# Fitting a helical minibinder to a Pseudomonas immunity protein

How can helices grip a surface of β-strands where greasy side chains lie among hydroxyls and charges? A binder must cover the nonpolar patches without leaving buried polar groups short of partners. That is the problem posed by immunity protein 50 of a Pseudomonas polymorphic toxin system.

Target sequence: MQKDKRVTSVGVGDVQMFLAIPGGESFTVSIRGREFLEHNGEYFNFKFFQYLGRNEFYIGSSFRKNLPLDEPHNLGAPGTAAHVQLELDGIDNSRSAKGFVCLERGGDYPKGVIYCAEEKAFSLIAMFDFKSS

Starting 75-residue minibinder: MIFEALDELLRRLERSRGESRDRRSEISSEIVLELDRILAPFVFTHDPTPEEMQEIAEVLLEFARSVVIARERRR

In silico complex, binder last:
Amino acid sequence: MQKDKRVTSVGVGDVQMFLAIPGGESFTVSIRGREFLEHNGEYFNFKFFQYLGRNEFYIGSSFRKNLPLDEPHNLGAPGTAAHVQLELDGIDNSRSAKGFVCLERGGDYPKGVIYCAEEKAFSLIAMFDFKSS
Amino acid sequence: MIFEALDELLRRLERSRGESRDRRSEISSEIVLELDRILAPFVFTHDPTPEEMQEIAEVLLEFARSVVIARERRR
């Protein structure tokens, strides 16, 4: 049937991501749209799916809306204070990834940065600023 | 030692404010790549202390305010 149970929030997000792959290229993704905005209850979620040349790139992040600001919060498993999932070409390299989220603004329209990396696989710096439309 | 390198990258980014937009974008991209090369090994092998993580986060927030992205085309 369908699985769209919770509210998919609508807003505009400016996200700039620098993804580096060892021995490969780096690239920047700038995305705007509602598909990467989802906020309900205690958590803010965003996700992107993008083609970068022939490669598929997916990033999803979930973190508490009320995280203390201006300090890093370590990435952990889903359901913890902060989580990031990153997939390259369908291969999930982010389950053992390390990093943090740091917010300058929280709530339904957060602003901040994510650092997320896995040795030998990737590194990601994401800078986001989500606004209500 | 990494924090000296991070501070140097921030200085290079700040100095780039006097350059053209295209030049600043190139400099930003180079700096972000260098930043990543410094941070990834440190995070994975050193298990940073809370103080070190705080300093890294502050640096990244400052980068987020200053970085210029080349892919943004405006006409």

Every structure and ranking here is a prediction, with no measured affinity behind it. Each mutant is built on the current lead and compared with it. Substitutions are always in the binder, whose second and third helices face the target.

## 1. L33F and R65Y

In the starting design, L33 on helix 2 grazes target S26, and R65 on helix 3 forms a salt bridge with target E104. The mutant ranks lower. It has no reliable pose, but losing the charge pair is a plausible cost.

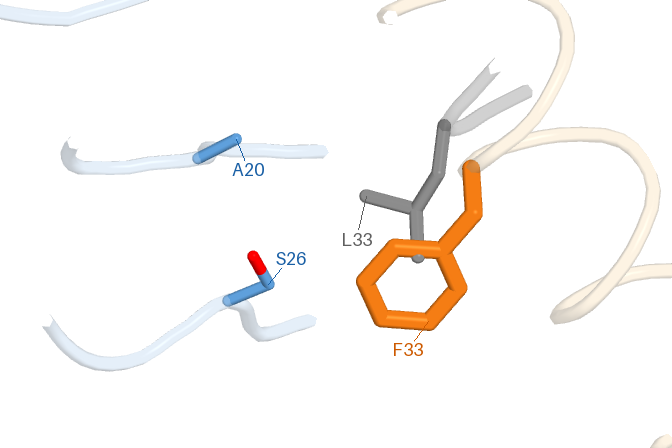
L33F near target A20 and S26, with the old side chain gray, the new one orange and target residues blue. Here and below, any dashes link polar atoms that lie close in one sampled model; a bond that most other predictions lack is treated as absent in the text.

## 2. D36N, M53K and A64S

D36 on helix 2 hydrogen-bonds to target S123. On helix 3, M53 rests against target P72 and F100, and A64 against M127. This combination ranks higher and becomes the current lead.

N36 keeps its bond, adds others to the backbone of target F18 and S123, and touches I125. Unlike a carboxylate, its amide can donate hydrogen bonds as well as accept them, which may suit exposed strand backbone. K53 trades its packing for a bond to target N74, while S64 stays against M127. Their separate contributions are unknown.

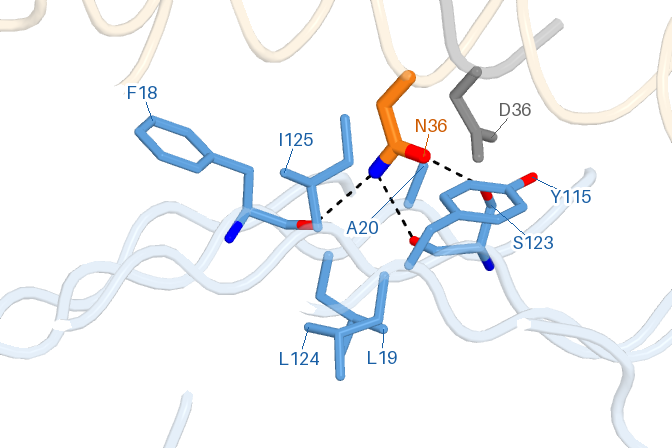
D36N among target F18, S123 and I125.

## 3. L39F, L60N and V67L

L39 on helix 2 contacts target Y115, L60 on helix 3 covers target F100, V113 and I125, and loop residue V67 meets target M127. The result ranks far lower, with no dependable pose. Placing a polar amide on L60's nonpolar patch is a likely liability.

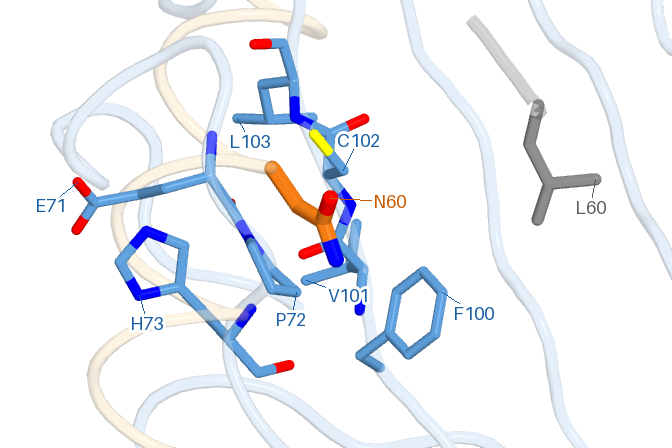
L60N overlaid on the lead's pose, near target P72, F100 and C102.

## 4. S64W and R73T

S64 touches target M127, while R73 in the tail has no lasting contact. The pair ranks lower. W64 reaches widely, from target D14 and Q16 to K111 and D129, but binder V67 loses M127. The indole may crowd its neighbor or bury charges unfavorably.

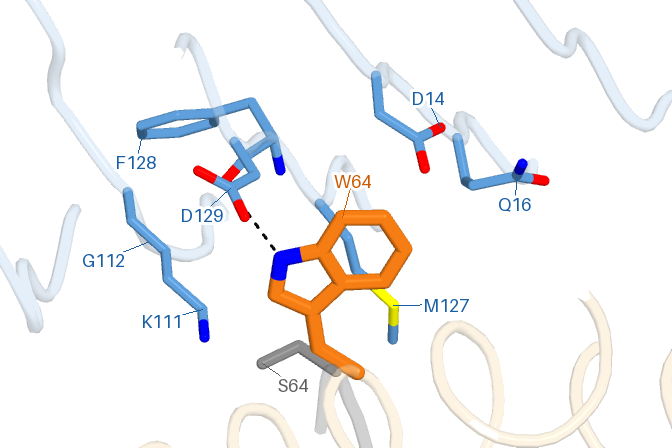
S64W beside target D14, Q16, K111 and M127.

## 5. D47N and I56H

D47, in the loop between the contacting helices, brushes target K98; I56 on helix 3 lies against target F100. This mutant ranks much lower and finds no clear pose. A polar imidazole may cover F100 less well than isoleucine does.

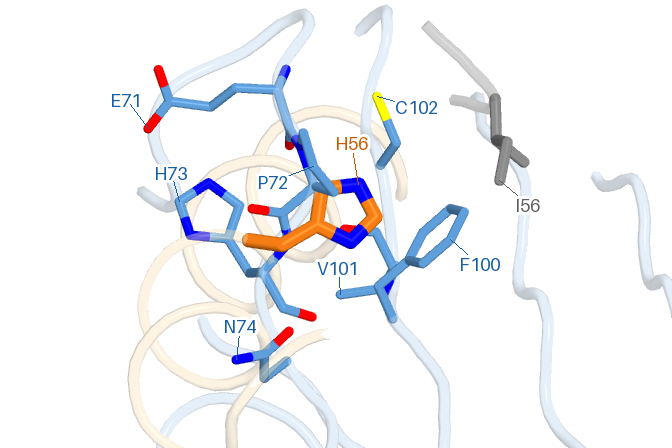
I56H overlaid on the lead's pose, near target P72, N74 and F100.

## 6. R65L and R75K

R65 pairs with target E104, and terminal R75 makes no stable contact. The mutant ranks below the lead. L65 only skims target E104 and K111, and binder V67 loses target M127. Since the tail stays free, the missing salt bridge is the likelier cause.

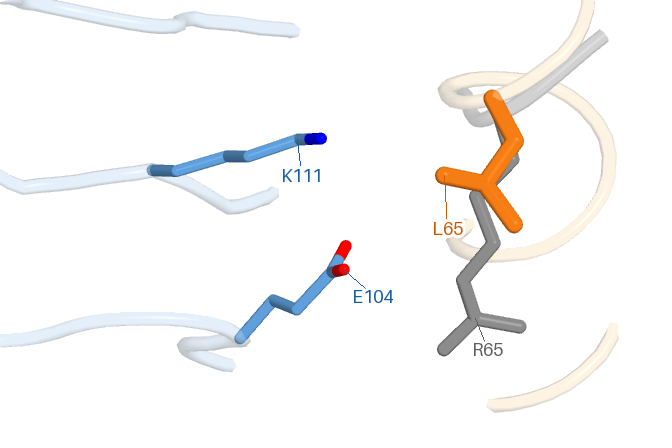
R65L beside target E104 and K111.

## 7. A40T and V68Y

A40 on helix 2 hydrogen-bonds through its backbone to target Y115; loop residue V68 has no regular partner. Together these rank higher, giving a new lead. T40 bonds to target Y115 and S123, suggesting that a small hydroxyl side chain suits these polar neighbors. Y68 makes no steady contact, although binder S29 and I69 now touch target T28, so an indirect contribution is possible.

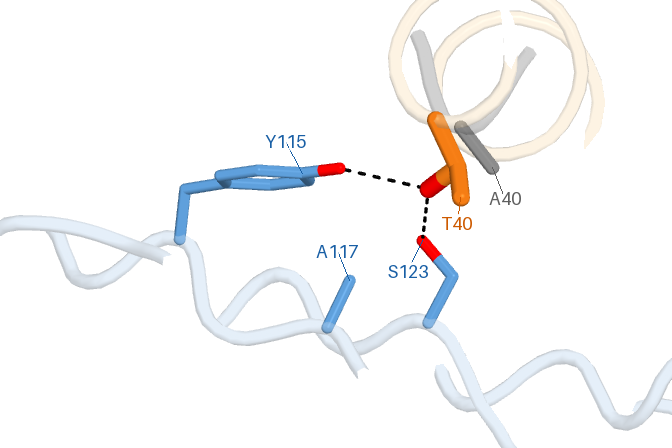
A40T with target Y115, A117 and S123.

## 8. N36S, Q54L and A57Y

N36 bonds to target F18 and S123. On helix 3, Q54 bonds to the backbone of target D70, and A57 nestles against P72, F100 and C102. The triple mutant ranks far lower, without a trustworthy pose. Serine may be too short, leucine's side chain cannot hydrogen-bond, and tyrosine probably overfills alanine's space.

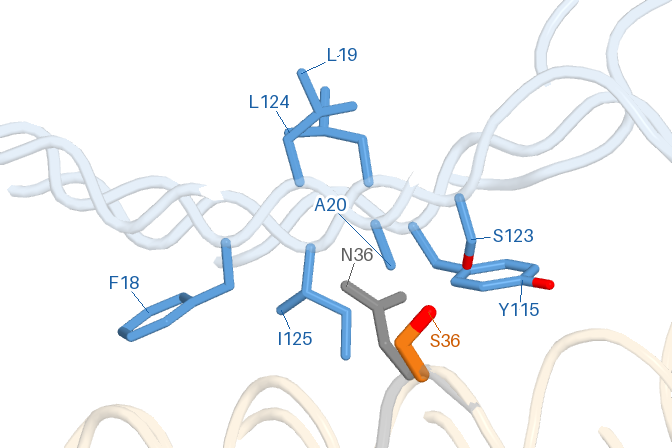
N36S overlaid on the lead's pose, near target F18, S123 and I125.

## 9. L33I and L61V

L33 now contacts target F18 and S26, while L61 on helix 3 covers target C102 and V113. Though chemically conservative, the pair ranks much lower. I33 scarcely reaches S26, and V61 meets target E104 instead of its nonpolar partners. These β-branched side chains apparently lack leucine's reach.

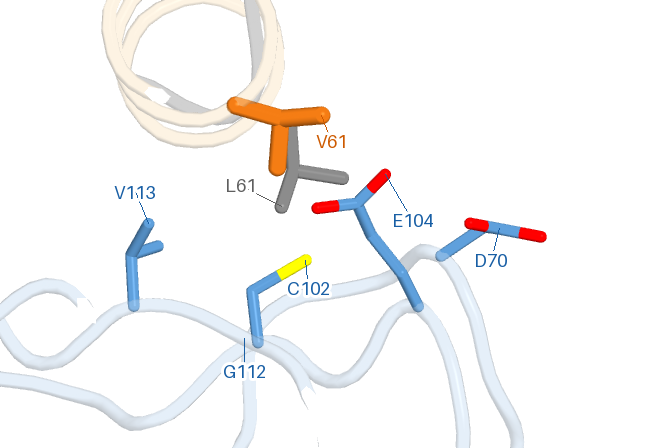
L61V near target C102, E104 and V113.

## 10. L35T, L39I and L60S

On helix 2, L35 touches target I125 and L39 touches Y115; L60 sits on target F100 and V113. The mutant ranks far below the lead, and its pose is uncertain. As with asparagine earlier, a polar residue at 60 probably leaves the hydrophobic patch poorly covered.

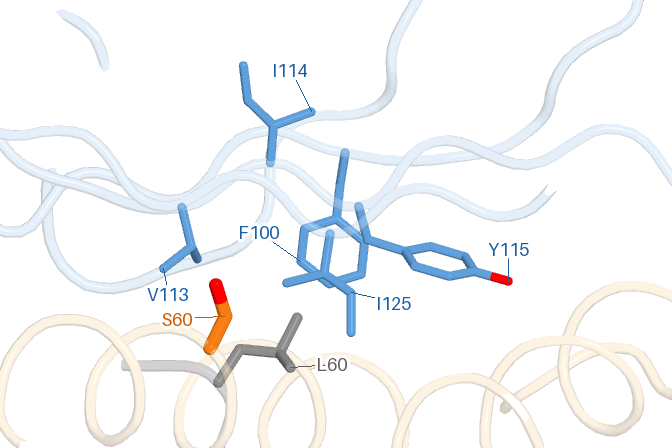
L60S overlaid on the lead's pose, near target F100, V113 and I125.

## 11. L39M and R65F

L39 leans on target Y115, and R65 pairs with target E104. This mutant ranks much lower. M39 retains Y115, whereas F65 lies against target E104 and K111 with no charge to offer. Binder S29 and V32 also lose contacts. The broken salt bridge is again a suspect.

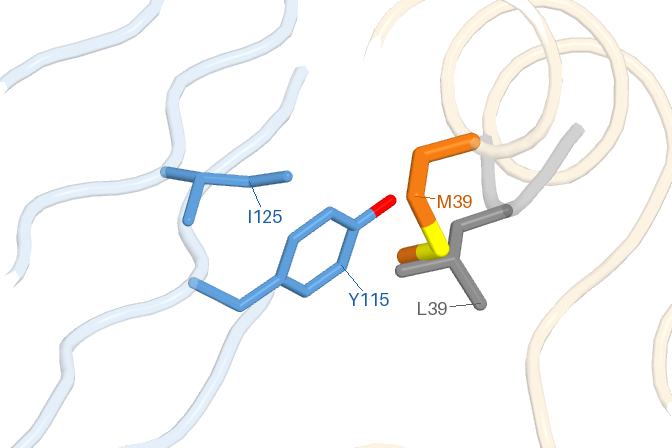
L39M beside target Y115 and I125.

## 12. L33H and L35A

L33 rests on target F18 and S26, and L35 on target I125. The pair ranks higher and takes over as lead. H33 preserves both contacts and adds hydrogen bonds to target T28 and the backbone of F27. A compact ring with polar nitrogens seems suited to this mixed surface. A35 leaves the interface, so that leucine contact appears dispensable here.

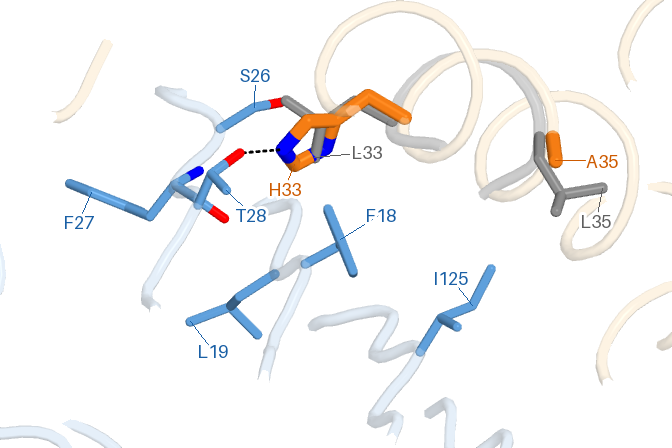
L33H and L35A with target F18, S26, F27, T28 and I125.

## 13. N36T and R65K

N36 bonds to target F18 and S123, while R65 bridges to target E104. The outcome ranks far lower, with no convincing pose. Threonine probably cannot reproduce the amide's bonds. Lysine keeps the charge but lacks arginine's reach and geometry, so either substitution could be responsible.

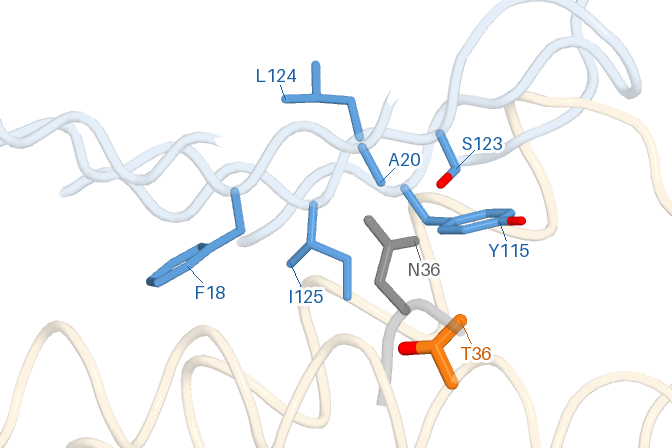
N36T overlaid on the lead's pose, near target F18, S123 and I125.

## 14. H33Y, T40I and L61F

H33 bonds to target F27 and T28, T40 bonds to target Y115, and L61 covers target C102 and V113. These substitutions rank much lower and yield no reliable pose. Larger rings may not fit at 33 or 61, and I40 lacks the hydroxyl.

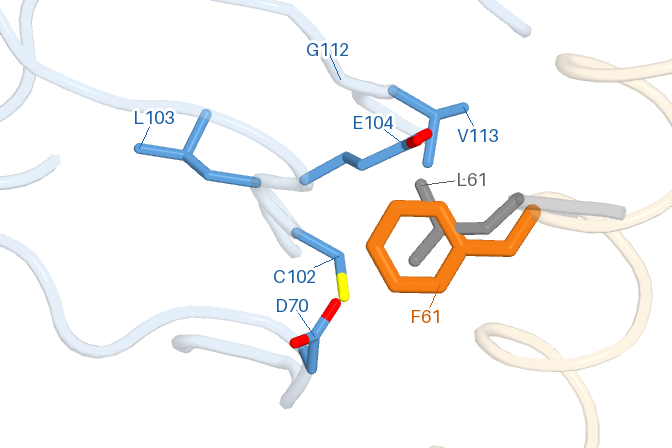
L61F near target C102, E104 and V113.

## 15. K53E and R71K

K53 bonds to target N74. R71, in the tail, forms a salt bridge with target D14 while lying against the like-charged R32. The mutant ranks far lower. E53 merely grazes target P72, and K71 just reaches target Q16. Losing both polar links probably outweighs any relief from repulsion.

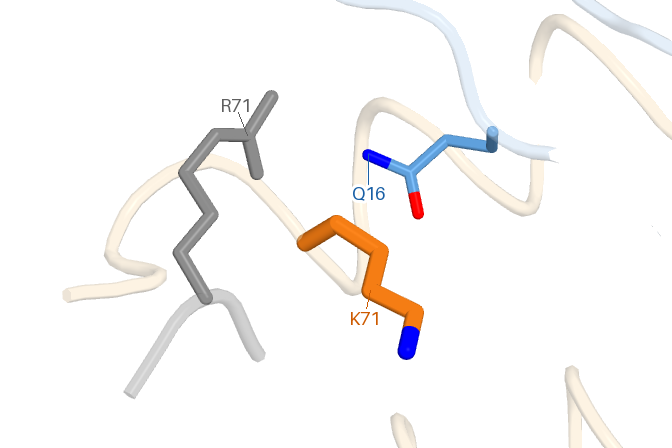
R71K near target Q16, with the lead overlaid on the mutant's pose.

## 16. S28I and R74P

S28 on helix 2 lightly touches target F18, and R74 in the tail has no fixed partner. The mutant ranks about level, so the lead stays. Neither new residue holds a target contact, and small gains and losses elsewhere may cancel.

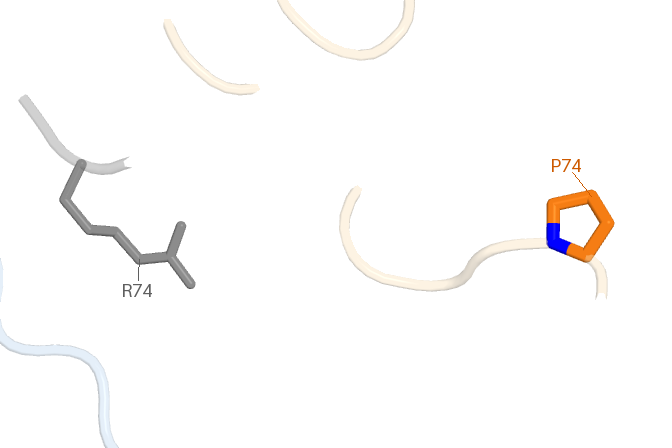
R74P, with the lead overlaid on the mutant's pose and no target residue close enough to show.

## What this target wants

The best design is mutant 12, which carries L33H, L35A, D36N, A40T, M53K, A64S and V68Y. It ranks far higher than the start and has a confidently predicted interface.

Final sequence: MIFEALDELLRRLERSRGESRDRRSEISSEIVHEANRILTPFVFTHDPTPEEKQEIAEVLLEFSRSVYIARERRR

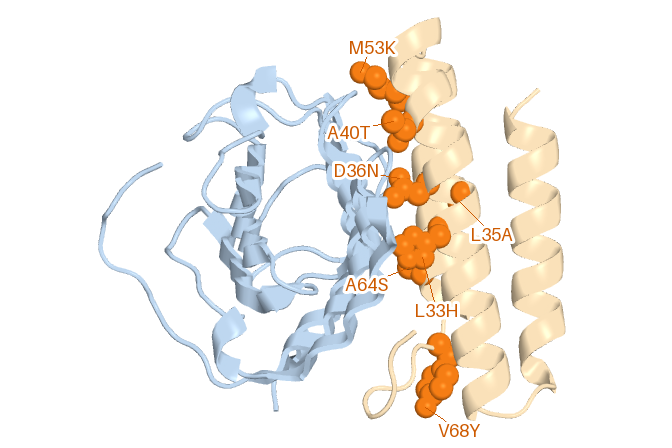
The final complex, with the target pale blue, the binder pale orange and substituted side chains as orange spheres.

The predictions favor a close-fitting nonpolar center. Binder I56, L60 and L61 cover target F100, C102 and V113, with little A57 tucked beside them and L39 against target Y115. Binder V32, V43, F44, V67 and I69 extend the packing, though most were never varied.

Around that center, the models favor precisely placed polar groups: histidine at 33 for target F27 and T28, asparagine at 36 for the F18 and S123 backbone, and threonine at 40 for Y115. Binder K53 and Q54 engage target N74 and D70, while R65 and R71 pair with target E104 and D14.

They argue against polar residues at 56 or 60, bulky rings at 57 or 64, resizing L61, and replacing N36 or either salt-bridging arginine, even with lysine. Because every mutant combines substitutions, these preferences for individual positions remain inferences.